Side-chain substitutions in a nanobody against Streptococcus gordonii SGO_1052

The site on the UPF0223 protein SGO_1052 of Streptococcus gordonii poses a problem of mixed chemistry. Along its helices, leucines lie among serine, asparagine and charged residues, so a binder must cover nonpolar surface while leaving polar groups with hydrogen-bond partners or access to water.

Target sequence: MNKNYSYPLDLSWSTEELASVLSFLNDVEKAYESKVSAQQLLGSYAVFKEVVPSKAEEKRIGREFESVSGYSLYRAVQAAKNTEKGMISLGK

Starting nanobody: QVQLVESGGGMVQPGGSLRLSCAASGFTFGDYPMHWVRRAPGKGPEWVSTIMTSGKFSYYADSVKGRFTISRDNAKNTLYLQMNSLKPEDTALYYCAKEGGPPSGGKLPKLYWGQGTQVTVSS

In silico complex, binder last:
């Protein structure tokens, strides 16, 4: 069964900016739902940081995403950094 | 090589419904989030909705929440947008879109999109 979530997005972003943020969130979902390469997640995280350079805003987005999905942006990024190469899979 | 072909647009009265489709080829469809973007006459692109690769998570612009439903069929490489309770302000050329890849030197990745399918809601 598919679940639809509403996430806190900044709609002042351009279409490319929004897509880049959502691409990173998608990689975090993959880390929890199945698996994702550490390189892929760190790559999309770097793009996310181009759109969201503020650490405070990153933490706000992470809290709101976790409240809806149960998935931690921080944990996913840390796992990718610790793995460096290979796949990460965090489970539920 | 990426190919996205939108269809299902048309003319409809306010309050009506349409279902858009996007046939995708030239990439592993199930590996990418997919987007709907629309361009109304005289305006720039407006993001409408995104669905994640698993299909479990979807995002909507405030202007379409509760009226539009994005879905995907990864086995058929097809993206859908069910549009209900259509309003004249929904009139636009609708595109499905896919991101092109990781950024380079502070440039955001470009989107690939198709030719679009026209939706016209006449009052």
């Amino acid at each position: 069964m598919n679940k639809n979530y509403s996430y806190p997005l900044d709609l002042s972003w351009s279409t490319e900016e929004l897509a880049s943020v959502l691409s990173f969130l998608n990689d975090v979902e993959k880390a929890y739902e199945s698996k994702v390469s550490a390189q892929q997640l760190l790559g999309s995280y770097a793009v996310f940081k181009e759109v969201v350079p503020s650490k405070a805003e990153e933490k706000r987005i992470g809290r709101e995403f976790e409240s809806v999905s149960g998935y931690s942006l921080y944990r996913a990024v840390q796992a990718a950094k610790n793995t460096e190469k290979g796949m990460i899979s965090l489970g539920k | 090589q990426v190919q996205l072909v939108e269809s299902g647009g048309g003319m409809v009265q306010p309050g009506g419904s349409l279902r858009l489709s996007c046939a995708a080829s030239g990439f592993t469809f199930g590996d990418y989030p997919m987007h709907w973007v629309r361009r109304a006459p005289g305006k720039g692109p407006e993001w409408v909705s995104t669905i994640m690769t698993s299909g479990k998570f979807s995002y909507y612009a405030d202007s379409v929440k509760g009226r539009f439903t994005i879905s995907r069929d990864n086995a058929k490489n097809t993206l859908y947008l069910q549009m209900n309770s259509l309003k004249p302000e929904d009139t636009a050329l609708y595109y499905c879109a896919k991101e092109g890849g990781p950024p380079s030197g502070g440039k955001l990745p470009k989107l690939y999109w198709g030719q679009g399918t026209q939706v016209t809601v006449s009052s």

All structures and outcomes here are computed predictions, and real binding may differ. Numbering is sequential along each chain and follows no antibody scheme. Substituted residues always belong to the binder, and their contact partners to the target. Each variant is compared with the parent, the best design so far, and its substitutions are carried forward only where stated.

1. Aspartate 31 to glutamine, methionine 52 to histidine and glycine 106 to lysine alter all three binding loops. In the parent, Asp31 (CDR1) makes a backbone hydrogen bond to Lys30, Met52 (CDR2) covers Leu22, Leu25, Asn26 and Glu29, and Gly106 (CDR3) has no stable partner. Once these substitutions are in the sequence, predicted affinity is far lower. No reliable bound arrangement emerges. Polar histidine may suit the target leucines poorly, but its effect is not isolated.

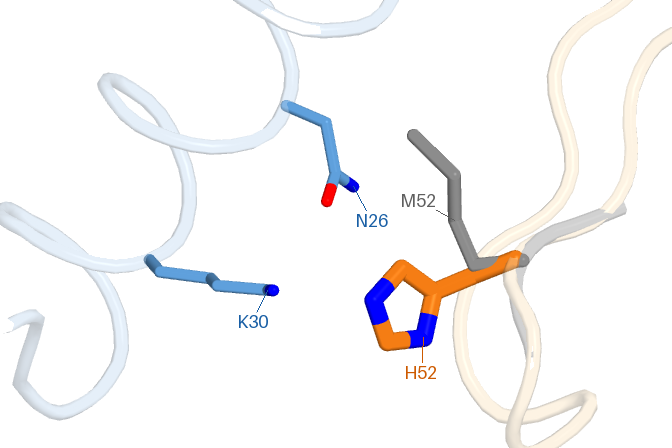
Methionine 52 (gray, overlaid on the new pose) to histidine (orange), with target Asn26 and Lys30 (blue). Throughout, dashed lines are the polar contacts of just the one model drawn; a bond that most other predictions lack is treated as absent in the text.

2. This variant combines tryptophan 47 to valine, threonine 53 to tyrosine and proline 109 to lysine. Framework Trp47 rests on Leu9, Leu11 and Leu18, Thr53 (CDR2) hydrogen-bonds to Asn26 and touches Lys30, and Pro109 (CDR3) grazes Glu16, Ser20 and Val47. When these are introduced, modelled binding is weakened. Val47 retains only Leu18 among the leucines, and Tyr53 loses the side-chain hydrogen bond. Either loss could contribute.

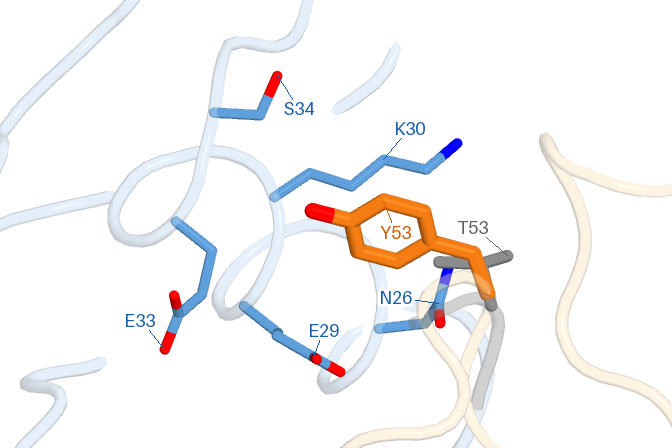
Threonine 53 to tyrosine, with target Asn26, Glu29, Lys30 and Glu33.

3. Proline 103 to isoleucine changes a CDR3 residue with no lasting contact. Bearing this substitution, the binder is predicted to bind slightly less strongly. Ile103 also finds no partner, suggesting an indirect effect on loop shape.

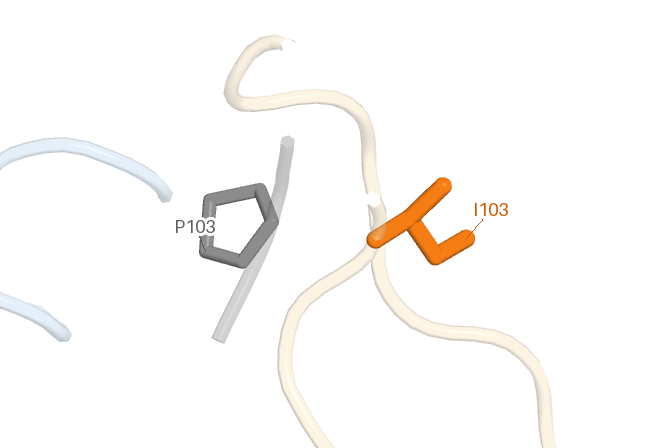
Proline 103 to isoleucine, overlaid, with no target residue close enough to draw.

4. Threonine 53 to glutamine, serine 54 to histidine and proline 109 to glutamine replace a partner of target Asn26 and two marginal residues, Ser54 just reaching Glu29. The mutant should bind less avidly than the parent. His54 meets Glu29 and Glu33, and Gln109 hydrogen-bonds to Ser20 and Ser23, but Gln53 loses the backbone bond to Asn26. Binder His35, Val37 and Trp47 also lose contacts, and the gains apparently fail to compensate.

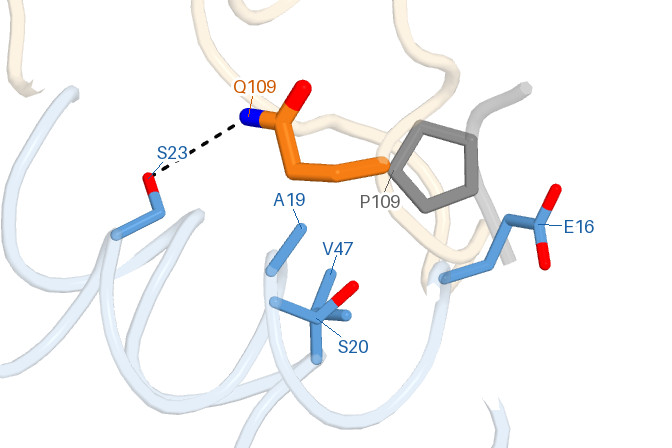
Proline 109 to glutamine, with target Ala19, Ser20 and Ser23.

5. Methionine 52 to lysine, proline 103 to leucine and glycine 106 to phenylalanine change the residue over target Leu22 and Leu25 and two without stable contacts. If these were made, binding would be expected to suffer severely. The binder cannot be placed with confidence. Burying a charge against leucines is a plausible cause, although the CDR3 substitutions may contribute.

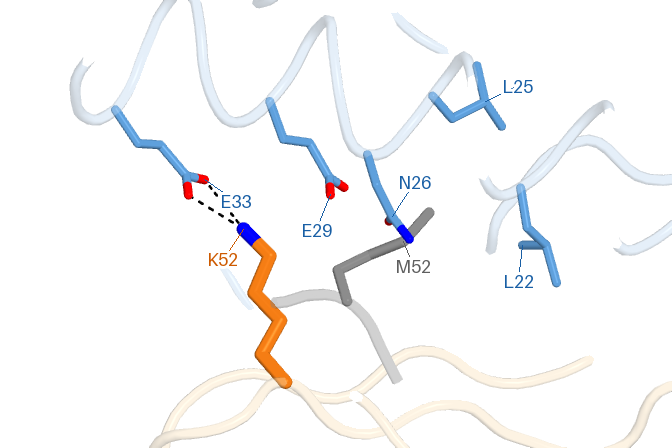
Methionine 52 to lysine, with target Leu22, Leu25, Asn26 and Glu29.

6. Glycine 106 to lysine now appears alone, at a position without a steady partner. It seems not to matter for predicted binding. Lys106 forms a salt bridge with Glu50, perhaps worth little in competition with water. This lysine alone is therefore unlikely to explain variant 1.

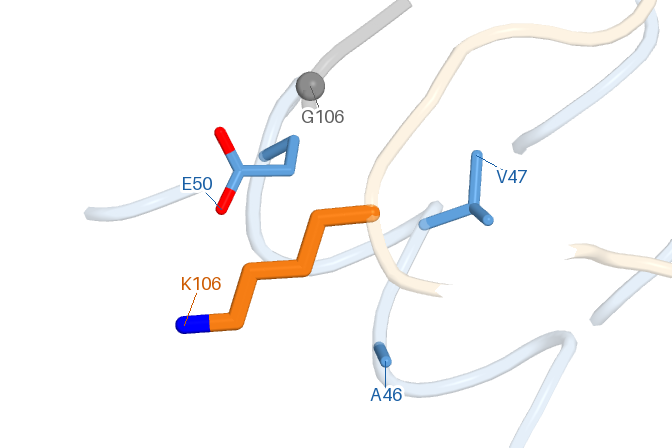
Glycine 106 to lysine, overlaid, with target Ala46, Val47 and Glu50.

7. Threonine 53 to serine removes a methyl group from a residue lying against Asn26 and Lys30. Once serine is in place, computed affinity is higher, and this variant becomes the parent. Ser53 gives up that packing but keeps the backbone and side-chain hydrogen bonds to Asn26, possibly with a more comfortable geometry.

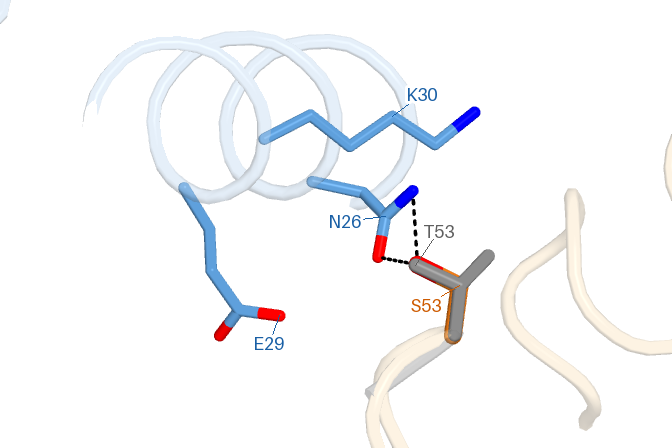
Threonine 53 to serine, with target Asn26, Glu29 and Lys30.

8. Tryptophan 47 to histidine, methionine 52 to glutamine and glycine 106 to lysine affect residues on Leu18, over Leu22 and Leu25, and near Glu50, respectively. When they enter the parent, modelled binding is essentially unchanged. His47 hydrogen-bonds to Tyr7 and Gln52 to the Leu22 backbone, while Lys106 has no stable contact. New hydrogen bonds may offset the lost nonpolar packing.

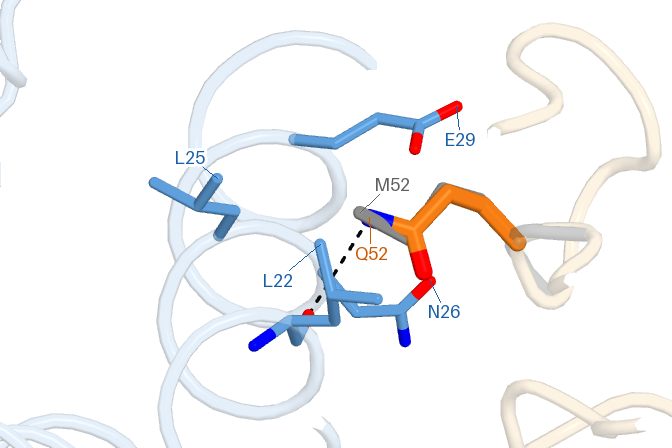
Methionine 52 to glutamine, with target Leu22, Leu25, Asn26 and Glu29.

9. Leucine 108 to glycine removes a CDR3 side chain that lies against Glu16, Glu17 and Val51. With this substitution, the binder is predicted to bind less strongly. Gly108 only skims Ser20 and Val47. Lost surface coverage and a more flexible loop are both likely costs.

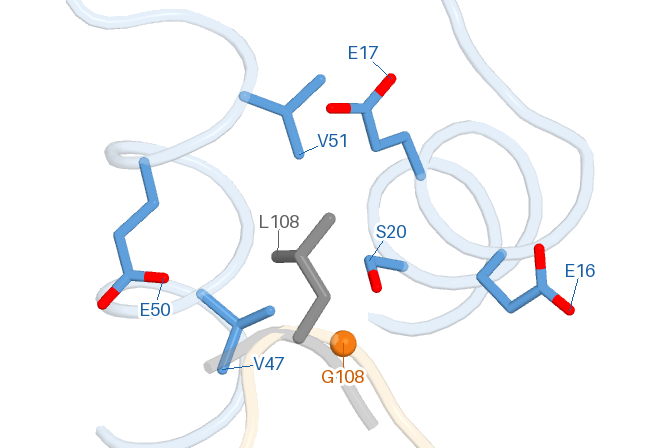
Leucine 108 to glycine, with target Glu16, Glu17, Val47 and Val51.

10. Methionine 52 to leucine, over the target leucines, accompanies leucine 108 to proline, at Glu16 and Glu17, and proline 109 to valine, near Ser20. This mutant should bind more avidly than the parent, and it takes the parent's place. Leu52 exchanges Leu22 for Phe65, Pro108 retains both glutamates, and Val109 contacts Ala19 and makes a backbone hydrogen bond to Ser20. Binder Ser53 and Ser54 gain backbone bonds to Glu29. Leucine may seat CDR2 better, and valine supplies a backbone NH that proline lacks, but their contributions cannot be separated.

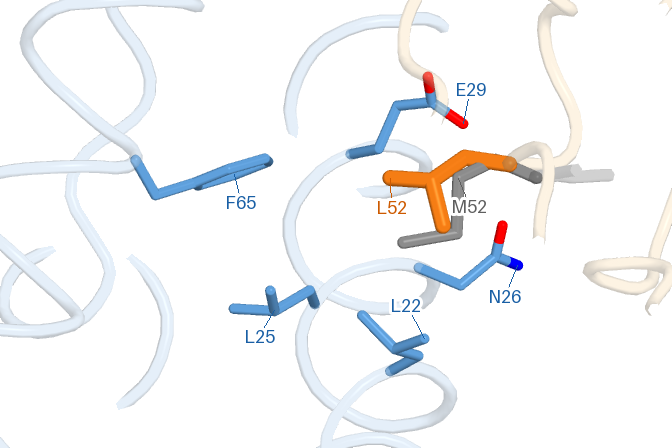
Methionine 52 to leucine, with target Leu22, Leu25, Glu29 and Phe65.

11. Proline 33 to methionine, in CDR1 against Asn26, joins two reversions, leucine 52 to methionine and valine 109 to proline, at the Phe65 and Ser20 contacts. Were these made, predicted binding would be greatly compromised. Met33 reaches Leu22 and Ser23, but the Phe65 contact and the hydrogen bond to Ser20 disappear. Those losses may matter, as may removing proline's restraint on CDR1.

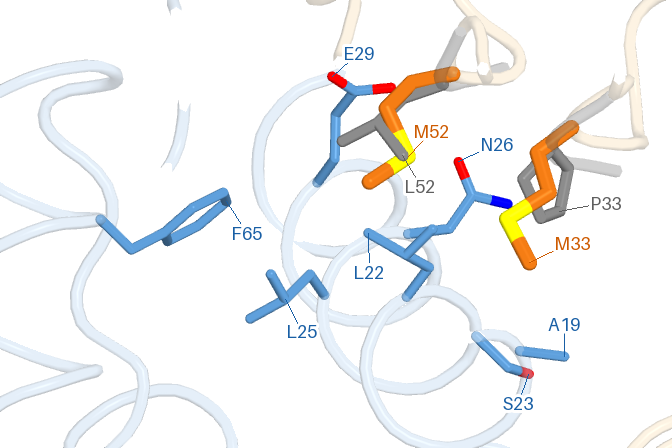
Leucine 52 to methionine and proline 33 to methionine, with target Leu22, Ser23, Asn26 and Phe65.

12. Proline 108 to arginine replaces the residue against Glu16 and Glu17. It appears to make no real difference to computed binding. Arg108 forms a salt bridge with Glu17 and touches Val47, gains perhaps offset by the cost of ordering a long side chain.

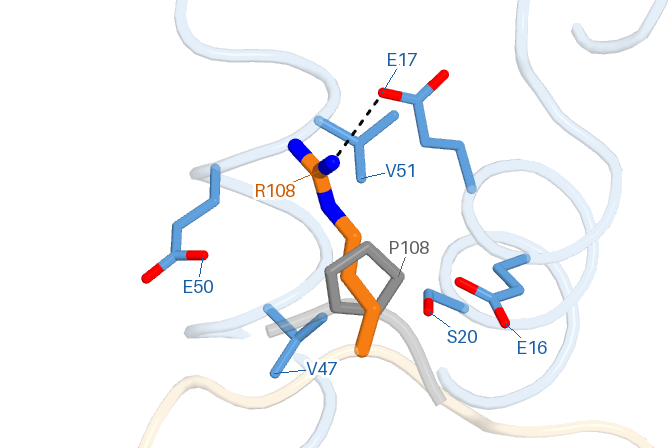
Proline 108 to arginine, with target Glu16, Glu17 and Val47.

13. This variant carries tryptophan 47 to leucine, glutamate 99 to histidine and proline 103 to phenylalanine. In the parent, Trp47 touches Leu9 and Leu18, Glu99 (CDR3) hydrogen-bonds to Ser23, and Pro103 now meets Ser44 and Val47. Once all three are present, predicted affinity is about the same. Leu47 keeps Leu18, His99 keeps the Ser23 bond, and Phe103 moves to Gln39 and Gly43, apparently an even exchange.

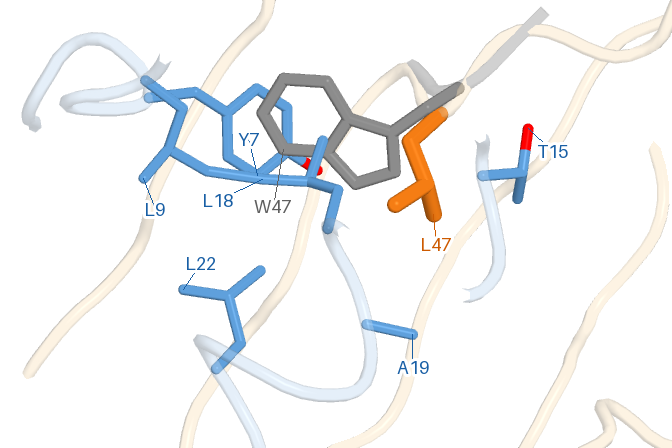
Tryptophan 47 to leucine, with target Tyr7, Leu9, Thr15 and Leu18.

14. Aspartate 31 to tyrosine, glutamate 99 to glutamine and valine 109 to asparagine alter residues hydrogen-bonded to Asn26 and Lys30, to Ser23, and to Ser20, respectively. When they are introduced, modelled binding is probably weakened. Tyr31 and Gln99 add hydrogen bonds, but Asn109 loses valine's packing and backbone bond, which may outweigh them.

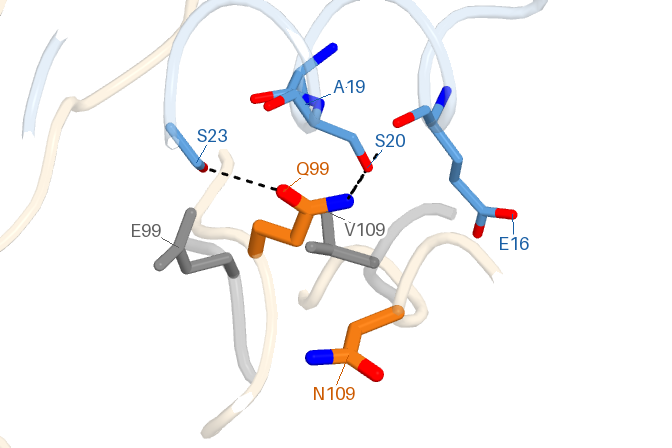
Glutamate 99 to glutamine and valine 109 to asparagine, with target Glu16, Ala19, Ser20 and Ser23.

15. Glutamate 99 to leucine replaces the side chain bonded to Ser23. Bearing it, the binder is expected to bind with similar strength. Leu99 rests on Ala19 instead, so that hydrogen bond appears dispensable.

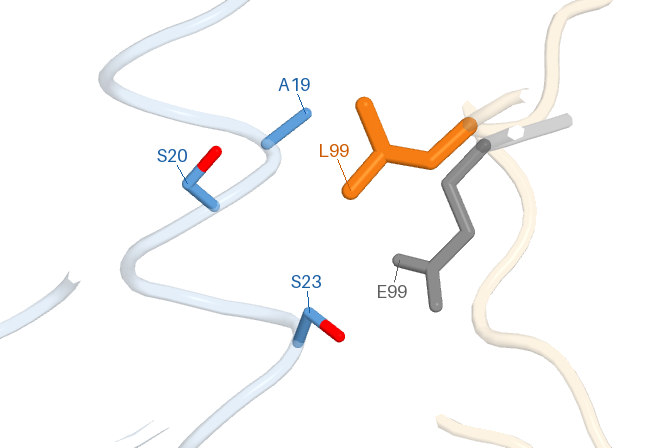
Glutamate 99 to leucine, with target Ala19, Ser20 and Ser23.

16. Lysine 107 to phenylalanine changes a CDR3 residue that only brushes Val47. The mutant should bind much as the parent does. Phe107 spreads over Val47, Glu50 and Val51, while binder Pro103 and Pro108 lose contacts, suggesting that packing is merely redistributed.

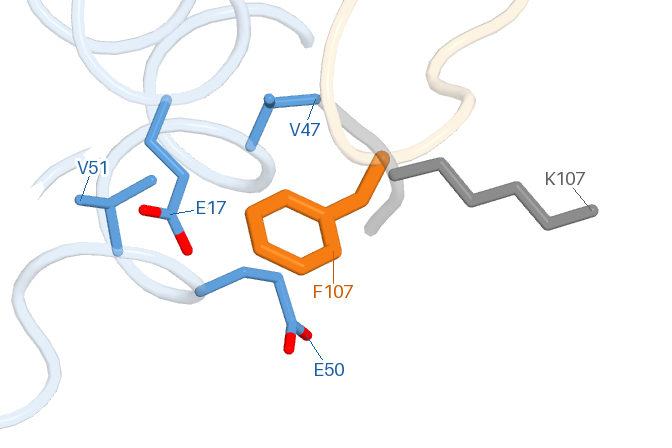
Lysine 107 to phenylalanine, with target Val47, Glu50 and Val51.

17. Phenylalanine 57 to tyrosine comes with glutamate 99 to proline and glycine 100 to asparagine. Phe57 (CDR2) lies against Glu29, Val68, Ser69 and Tyr71, Glu99 bonds to Ser23, and Gly100 has no stable partner. If these were made, predicted binding would improve slightly, so this variant becomes the parent. Tyr57 keeps all but the Glu29 contact, Pro99 hardly reaches Ser23, and Asn100 stays unengaged. Binder Pro102 and Pro103 gain Gln40 and Ser23, respectively. CDR3 may be better preorganized, although the contacts give no clear explanation.

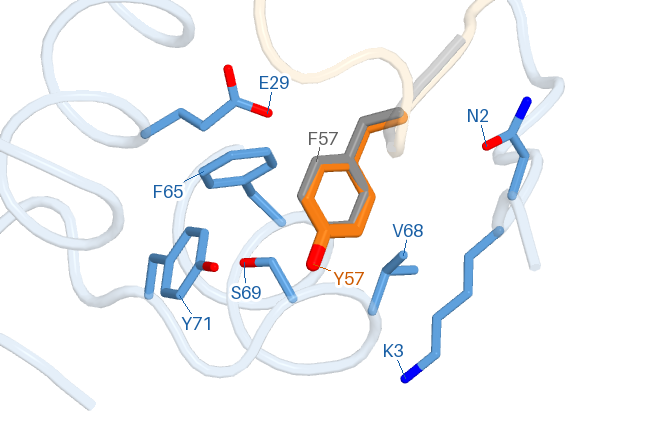
Phenylalanine 57 to tyrosine, with target Glu29, Val68, Ser69 and Tyr71.

18. Aspartate 31 to glutamine, serine 53 to leucine and valine 109 to tyrosine change residues bonded to Lys30, to Asn26 and Glu29, and to Ser20, respectively. Together they seem not to matter for modelled binding. Each position retains a backbone hydrogen bond. Leu53 loses serine's side-chain bond and the bond to Glu29, but broader packing by Leu53 and Tyr109 may compensate.

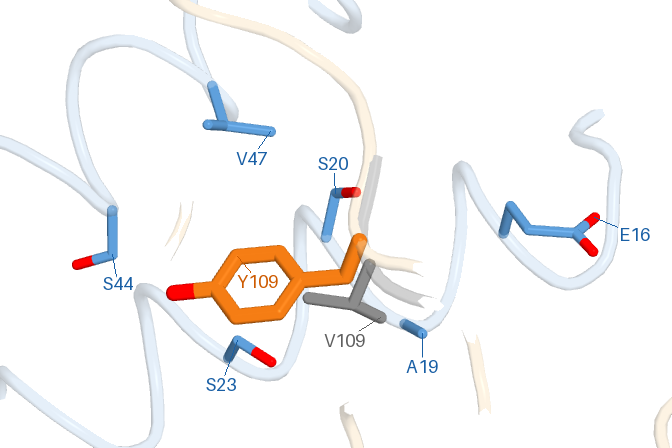
Valine 109 to tyrosine, with target Ala19, Ser20, Ser23 and Val47.

The best design overall is variant 17, which is predicted to bind far better than the start. It carries Leu52, Ser53, Tyr57, Pro99, Asn100, Pro108 and Val109, and its interface is modelled with confidence.

Final sequence: QVQLVESGGGMVQPGGSLRLSCAASGFTFGDYPMHWVRRAPGKGPEWVSTILSSGKYSYYADSVKGRFTISRDNAKNTLYLQMNSLKPEDTALYYCAKPNGPPSGGKPVKLYWGQGTQVTVSS

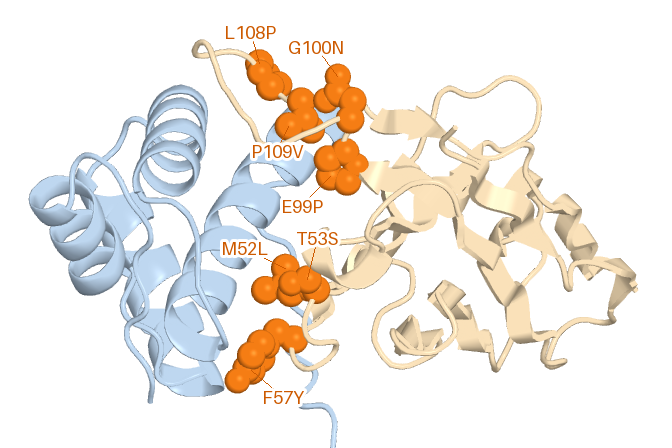
The final complex, with the target pale blue, the binder pale orange and side chains differing from the start as orange spheres.

The predictions favor a binder whose CDR2 fits closely against the target helix around Asn26. Binder position 52 fares best as leucine, reaching Leu25 and Phe65, although it is only ever changed in combination. Position 53 favors serine, hydrogen-bonded to Asn26, the only substitution that improves predicted binding when made alone. Around them, an aromatic ring at 57 covers Val68, Ser69 and Tyr71, binder Tyr59 covers Leu9 and Leu22, and binder Lys56 pairs with Glu33.

In CDR3, the predictions favor a side chain at 108 that reaches target Glu17, and a residue at 109, such as valine, that packs against the helix while its backbone bonds to Ser20. Binder positions 99, 106 and 107 tolerate quite different chemistry. The predictions argue against glycine at 108 and, from combined substitutions only, against histidine or lysine at 52. Extra salt bridges or aromatic packing at the edge of the site bring no computed gain.